A Minibinder Against Proteasome Assembly Chaperone 4: Sequence Changes at the Interface

The target is proteasome assembly chaperone 4 from Naegleria, possibly one domain of it; proteins of this family help assemble the proteasome core. The binder is a 94-residue helical minibinder. Every structure and every binding effect described here was computed, and none was measured.

Target sequence: MSDATLLQTINKMDASSNEMSIRPEKIVDSKLQIHKYCVPYLNEEKIYILVIINATTNQVWVWIGSQEAPTFKYLSIAMQSRLSPTPICTSVIGHSSMGLPSISSSIAERLTMKFKRVFIVSYNLKEDQDGQLQLFAEKNVFDIFKKLLN

Starting binder sequence: MEKVNVNEEKVREIARKYDIELDRKLLELIKLVSEKLSPEISKGVAYVIFLSLIMQLGDKKGFDEEIARELKEAFGFSEEKIKQVISLFEKYNQ

Co-folded model of the target and the binder:
């Protein structure tokens, strides 16, 4: 490319871009704290818990799943309300059929009440007949956050 | 299930326009969503990225229809889902 007009245009665009781009991108070193847990449940089952703590936004993300089907079928967000003692919560993945709260929403609300953070929870374990798997997983999640968040 | 694609260029434009910090690991997640994940996992990860932006936007500017449109273009979520999350964070910031 030897066209002086083209080179002048490129140089002008570069100079203009620098003057117009007074807000460069702020790409920062990560403030995400990533924690992974594997907890045995009965002889053949393992529960995986992935935690991401975003120190910049004070958000805590929790994924709970199994090795057999690492899925992402549910996502609920809970946070403290200034207008009510109960947390505000919404589900953006998965639905609460018949108006019943999802397991993800229930866990997110309880975590938010206990730890006073924004919690983003995805619970992907199979429902069991007596609810023991859910109770076990939730207990482990709470124990983890008692260590990580005070 | 149709794969959700996070438009990295749009995310960067939003970050630049509204003075938002892009965490280096979140930037890696944007690229991963675009390239390697199943549609189900991509959707979940896209929401995690989206929620990080939403929190910073709420702190700096608040939400209007232009921001909602820009978020829809960047993440491809339905307008209903965008409004659902925005509404939650508006209540949080009251």
């Amino acid at each position: 490319m030897s066209d002086a007009t083209l080179l002048q245009t490129i140089n002008k665009m570069d100079a203009s871009s620098n003057e117009m781009s007074i807000r460069p991108e702020k790409i920062v070193d990560s403030k995400l704290q990533i924690h992974k847990y594997c907890v045995p449940y009965l002889n053949e089952e393992k529960i995986y818990i992935l935690v991401i703590i975003n120190a910049t936004t004070n958000q805590v993300w929790v994924w709970i799943g199994s090795q057999e089907a690492p899925t992402f079928k549910y996502l609920s967000i809970a946070m403290q309300s200034r207008l009510s003692p109960t947390p505000i919560c919404t589900s953006v993945i998965g639905h609460s059929s018949m108006g019943l709260p999802s397991i993800s929403s229930s866990i997110a609300e309880r975590l938010t009440m206990k730890f006073k953070r924004v919690f983003i929870v995805s619970y992907n374990l199979k429902e069991d007949q007596d609810g023991q798997l859910q109770l076990f997983a939730e207990k482990n999640v709470f124990d983890i956050f008692k260590k990580l968040l005070n | 299930m149709e794969k959700v694609n996070v438009n990295e260029e749009k995310v960067r434009e939003i970050a630049r326009k509204y003075d938002i910090e892009l965490d280096r690991k979140l930037l890696e997640l944007i690229k991963l969503v675009s390239e390697k994940l199943s549609p189900e996992i991509s959707k979940g990860v896209a929401y995690v990225i989206f929620l990080s932006l939403i929190m910073q936007l709420g702190d700096k500017k608040g939400f209007d229809e232009e921001i909602a449109r820009e978020l829809k273009e960047a993440f491809g979520f339905s307008e209903e889902k965008i409004k659902q999350v925005i509404s939650l964070f508006e209540k949080y910031n009251q």

In the starting model, the binder met the target in three places. Its loop at Asp19 to Asp23 ran beside target residues Lys26 to Leu32, where Leu22 made backbone hydrogen bonds with Lys26 and Val28. Helix 3 crossed a largely nonpolar strand surface, with Tyr47 against target Leu75, Val92 and Ile93, Val48 against Trp61, and Leu51 against Ile77 and Ile120. Helix 5 placed Leu88, Phe89 and Tyr92 around target Met79, while Gln84 hydrogen-bonded to Thr90 and Ser91. Each variant below is compared with the parent, the best design up to that point.

1. The first variant, L22K/L51Q, is predicted to destabilize the complex strongly, and the parent was kept. Leu22 lies in the loop paired with the target backbone, and Leu51 sits on helix 3 between target Ile77 and Ile120. With both mutations, neither residue could be placed reliably against the target. Exchanging two nonpolar side chains for polar ones, one of them charged, probably suited these sites poorly, but the pair does not show which mutation mattered more.

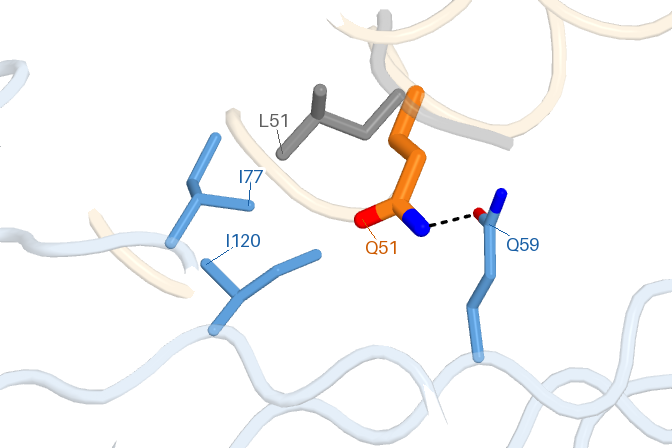
L51Q in close-up, with the old side chain in gray, the new one in orange and target residues Gln59, Ile77 and Ile120 in blue. Each close-up shows one of several predicted models, with close polar atoms joined by dashes; the text goes by what most predictions agree on, which may be fewer bonds.

2. Y47F, on helix 3, is predicted to destabilize the complex strongly, so Tyr47 stayed. The mutation removes only a hydroxyl group. Phe47 still lay against target Leu75 and Val92 and reached Ile77, but it lost Ile93; nearby, binder Met55 lost its contact with Gln59. The tyrosine hydroxyl had no recorded hydrogen bond to the target, so these contacts explain the size of the effect only in part.

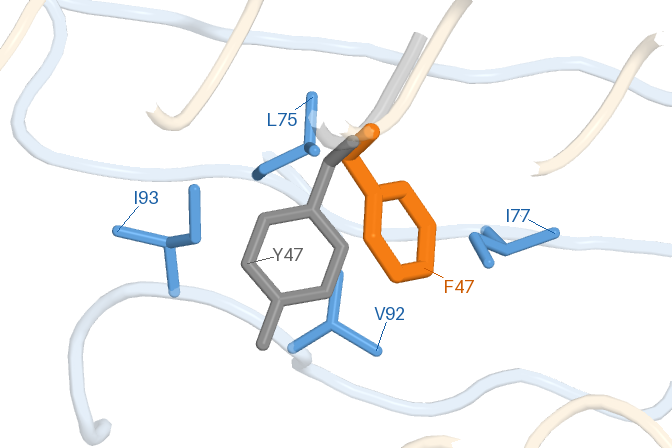
Y47F in close-up, with target residues Leu75, Ile77, Val92 and Ile93.

3. Q84E, on helix 5, is predicted to destabilize the complex, and the parent did not change. Gln84 had hydrogen-bonded through its side chain to target Thr90 and to the backbone of Ser91. Glu84 kept the first bond and lost the second. New contacts from binder Leu22 to Ile27 and from Lys81 to Val92 evidently did not compensate. A likely reason is that a negatively charged group replaced a neutral amide that had satisfied both partners.

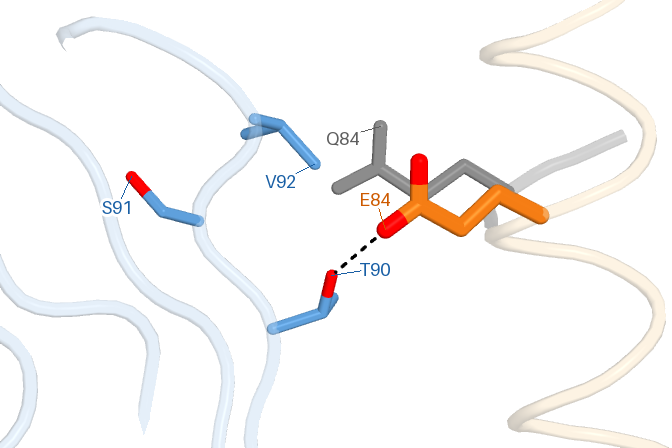
Q84E in close-up, with target residues Thr90, Ser91 and Val92.

4. Q84R/F89M, two mutations on helix 5, is also predicted to destabilize the complex, and neither was adopted. Arg84 kept the hydrogen bond to the backbone of target Ser91 but lost the one to Thr90, the reverse of what Glu84 had done. Met89 still touched target Met79, as Phe89 had. Elsewhere, the backbone hydrogen bond from binder Leu51 to Gln59 disappeared. The loss of half of glutamine's paired bonding may have contributed, though F89M was never tested alone.

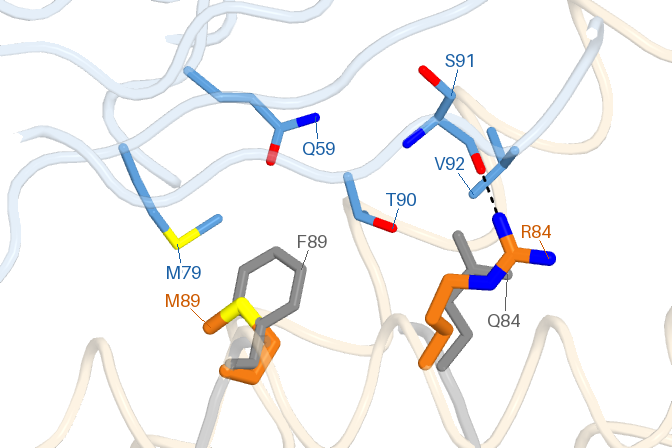
Q84R/F89M in close-up, with target residues Gln59, Met79, Thr90, Ser91 and Val92.

5. K25Q/Y47F is predicted to destabilize the complex strongly, leaving the parent as it was. Lys25, on helix 2, had rested against target Ser30, Leu32 and Ile34; Gln25 gained a hydrogen bond to Ser30 but gave up Ile34. Phe47 again exchanged Ile93 for Ile77. Since Y47F alone had already given a strong loss, that mutation probably accounts for much of this one, and the effect of K25Q remains unresolved.

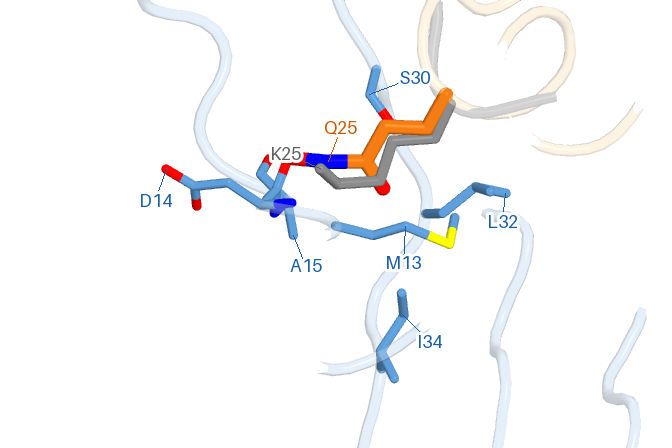
K25Q in close-up, the old binder laid onto the new pose, with target residues Met13, Asp14, Ala15, Ser30, Leu32 and Ile34.

6. G44K/Y47L, both on helix 3, is predicted to destabilize the complex strongly, and the parent was retained. Gly44 had only brushed target Phe72, Leu75 and Ile93, while Tyr47 lay firmly on the neighboring surface. In the variant, neither new side chain had a dependable position. A long, charged lysine is likely to be awkward beside these nonpolar residues, but its effect cannot be separated here from the loss of tyrosine.

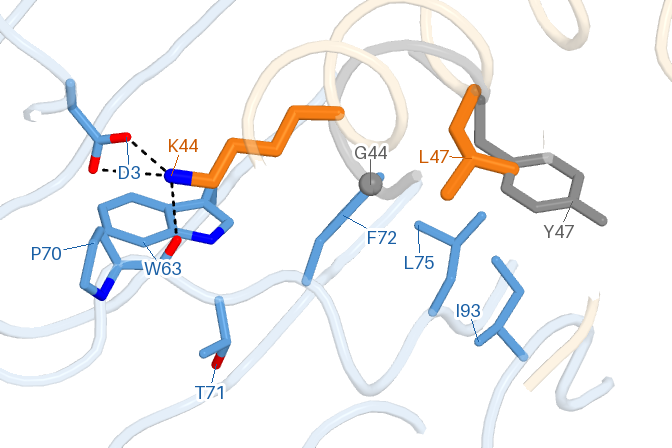
G44K/Y47L in close-up, with target residues Asp3, Trp63, Pro70, Thr71, Phe72, Leu75 and Ile93.

7. K43R, on helix 3, is predicted to stabilize the complex, and Arg43 was carried forward into the parent. Lysine and arginine both lay against target Ile93, and both are positively charged. Arginine's larger head group may cover the surface somewhat better. Binder Ser52 also gained a hydrogen bond to target Asn54, but the contacts offer no fuller explanation.

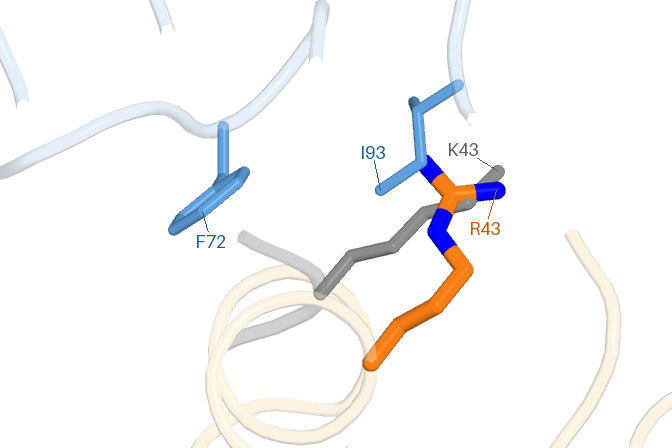
K43R in close-up, with target residues Phe72 and Ile93.

8. D23I, in the loop before helix 2, is predicted to destabilize the complex strongly, so Asp23 was kept. Its side chain had hydrogen-bonded to target Ser30 and to the backbone of Lys31. Ile23 had no lasting contact, the binder shifted, and Leu22 lost its backbone hydrogen bonds with Lys26 and Val28. A new salt bridge from binder Glu21 to Lys31 did not make up for this. The probable cause is that isoleucine's side chain cannot form hydrogen bonds.

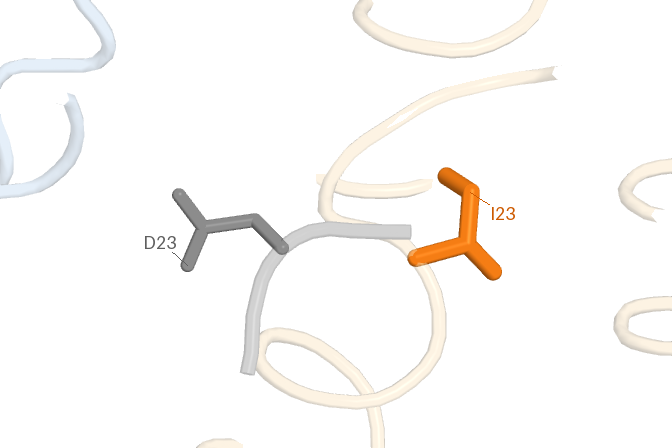
D23I in close-up, the old binder laid onto the new pose, with no target residue near enough to be drawn.

9. Q56H, on helix 3, is predicted to destabilize the complex, and the parent stood. Gln56 had been only marginally in touch with target Thr56 and Thr57, whereas His56 settled against Thr57. The variant therefore gained a contact and still did worse; the contacts do not explain why.

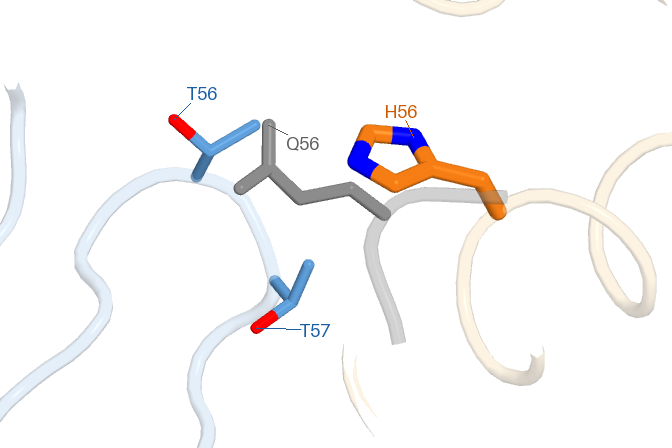
Q56H in close-up, with target residues Thr56 and Thr57.

10. L32I, on helix 2, is predicted to leave the stability of the complex essentially unchanged, and Leu32 was retained. Neither side chain held a steady contact with the target in this comparison. The two are nonpolar isomers of equal size, which fits the neutral result.

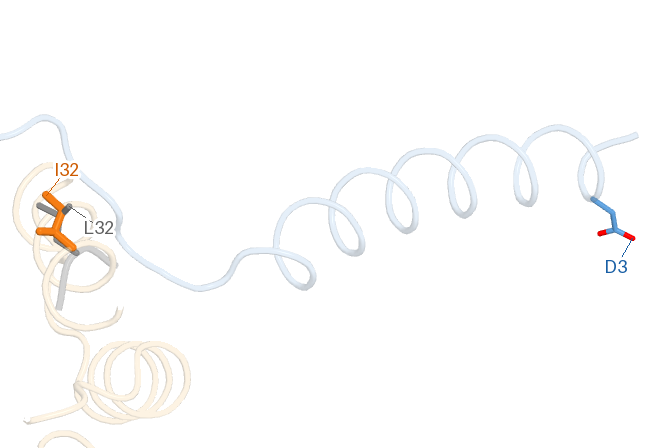
L32I in close-up, with target residue Asp3.

11. E40N/Y92Q, which joins a mutation on helix 3 to one on helix 5, is predicted to destabilize the complex, and neither was kept. Glu40 had touched target Thr71 and Phe72 and hydrogen-bonded to the backbone of Phe72; Asn40 kept only Thr71. Gln92 still met target Met79 but lost Val118. The shorter asparagine probably reached less far than glutamate, though the two mutations' shares cannot be told apart.

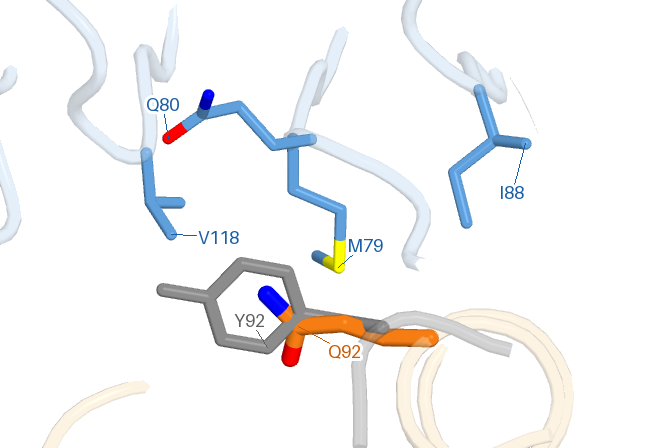
Y92Q in close-up, with target residues Met79, Gln80, Ile88 and Val118.

12. V48L, on helix 3, is predicted to stabilize the complex, and Leu48 joined Arg43 in the parent. Both valine and leucine lay against target Trp61. Leucine is the larger nonpolar side chain and may cover more of the tryptophan, although the listed contact is the same.

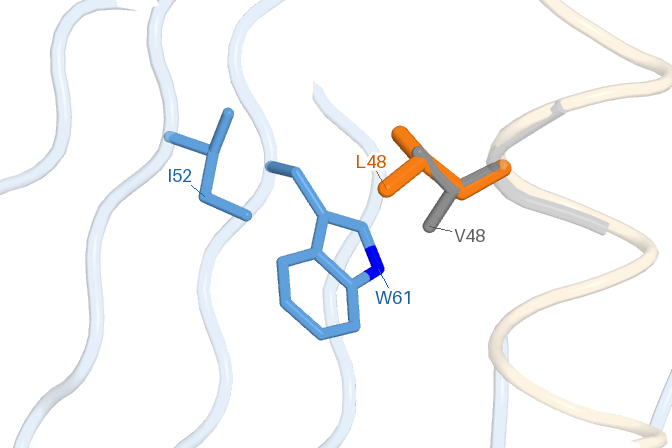
V48L in close-up, with target residues Ile52 and Trp61.

13. Y47L, now tested without a partner, is predicted to destabilize the complex strongly, and the parent was unchanged. Tyr47 had lain against target Leu75, Val92 and Ile93; Leu47 could not be placed with confidence. Leucine lacks both the ring and the hydroxyl of tyrosine. Since phenylalanine, which keeps the ring, had also done poorly, a nonpolar character alone appears insufficient here.

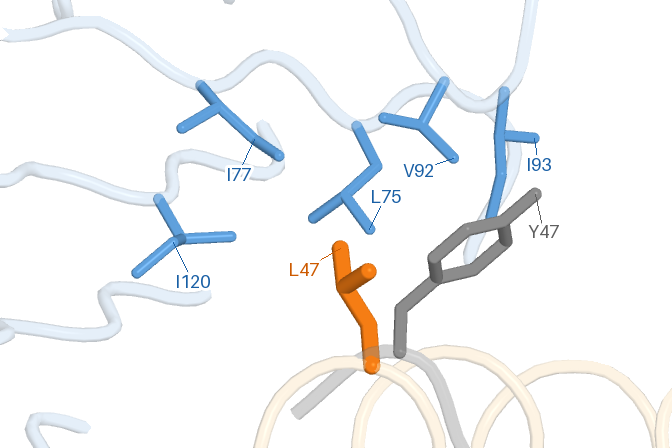
Y47L in close-up, with target residues Leu75, Ile77, Val92, Ile93 and Ile120.

14. V45L/M55Q, both on helix 3, is predicted to stabilize the complex, and both mutations entered the parent. Val45 had made no steady contact, while Leu45 reached target Leu6, Thr9 and Trp61. Gln55 kept Met55's contacts with Thr57 and Gln59 and added a hydrogen bond to Gln59. Binder Lys25 gained a salt bridge with Asp14, while Arg12 and Arg16 lost theirs with Glu25. Greater nonpolar reach and a better polar match are both plausible reasons, but the benefit cannot be divided between them.

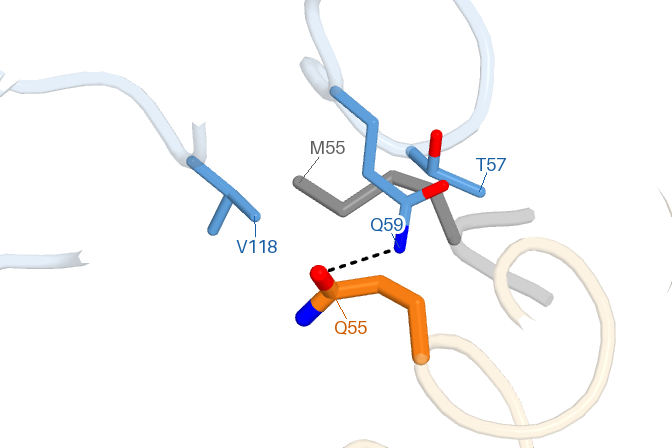
M55Q in close-up, with target residues Thr57, Gln59 and Val118.

15. L45H is predicted to destabilize the complex, and Leu45 remained. His45 lost the contacts with target Leu6, Thr9 and Trp61. Lys25 also lost its hydrogen bond to the backbone of Asp14, while the salt bridges from Arg12 and Arg16 to Glu25 returned. The more polar histidine probably suits this nonpolar site less well. The result favors leucine over histidine, but does not show how much V45L contributed earlier.

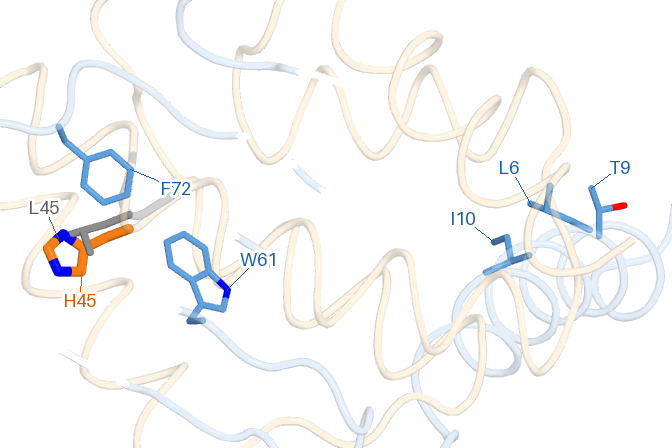
L45H in close-up, with target residues Leu6, Thr9, Ile10, Trp61 and Phe72.

16. Y92I, on helix 5, is predicted to leave the complex about as stable as before, and Tyr92 was kept. Ile92 still touched target Met79 but lost Val118, while binder Lys91 gained a contact with Ile88. Isoleucine is also nonpolar, which may explain why the exchange was tolerated.

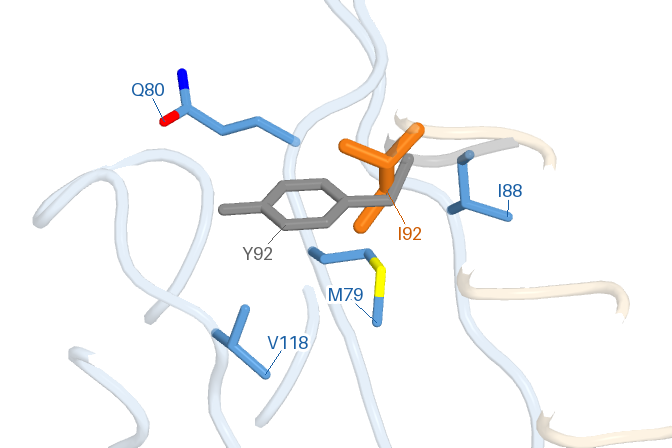
Y92I in close-up, with target residues Met79, Gln80, Ile88 and Val118.

The best design was therefore the parent carrying K43R, V48L, V45L and M55Q, and it is predicted to stabilize the complex strongly relative to the starting design.

Final binder sequence: MEKVNVNEEKVREIARKYDIELDRKLLELIKLVSEKLSPEISRGLAYLIFLSLIQQLGDKKGFDEEIARELKEAFGFSEEKIKQVISLFEKYNQ

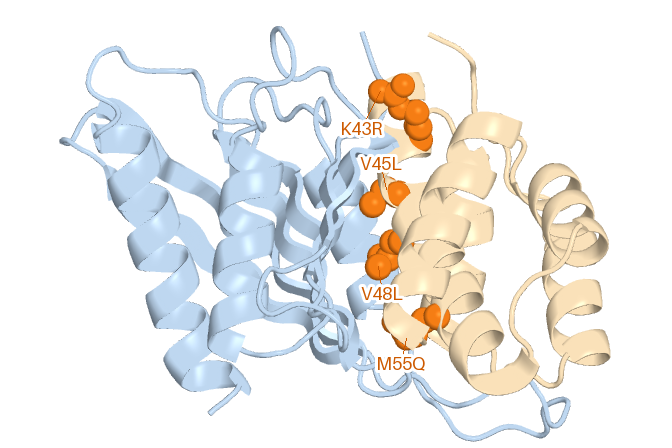
The whole final complex, with the target in pale blue, the binder in pale orange and the side chains that differ from the start as orange spheres.

What this target wants from a binder, as far as the predictions go, is a nonpolar helix 3 framed by well-matched polar contacts. Position 47 is the most demanding: tyrosine is favored over both phenylalanine and leucine. Leucine is favored at 48, against target Trp61, and at 45, where it also meets Leu6 and Thr9 and histidine did worse. Arginine is favored over lysine at 43, beside Ile93. Glutamine at 55 suits Thr57 and Gln59, though its benefit was seen only together with V45L.

Around this core, the predictions favor aspartate at 23, which hydrogen-bonds to Ser30 and the backbone of Lys31, and glutamine at 84, which serves both Thr90 and Ser91; glutamate kept only one of those bonds, as did arginine in a paired variant. Position 92 tolerates tyrosine or isoleucine, and position 32 leucine or isoleucine. Changes to avoid are a nonpolar residue at 23 and any tested replacement of Tyr47. Caution also applies to polar residues at 22 and 51, lysine at 44 and asparagine at 40, although these were tried only in combinations. Histidine at 56 is disfavored for reasons the contacts leave open.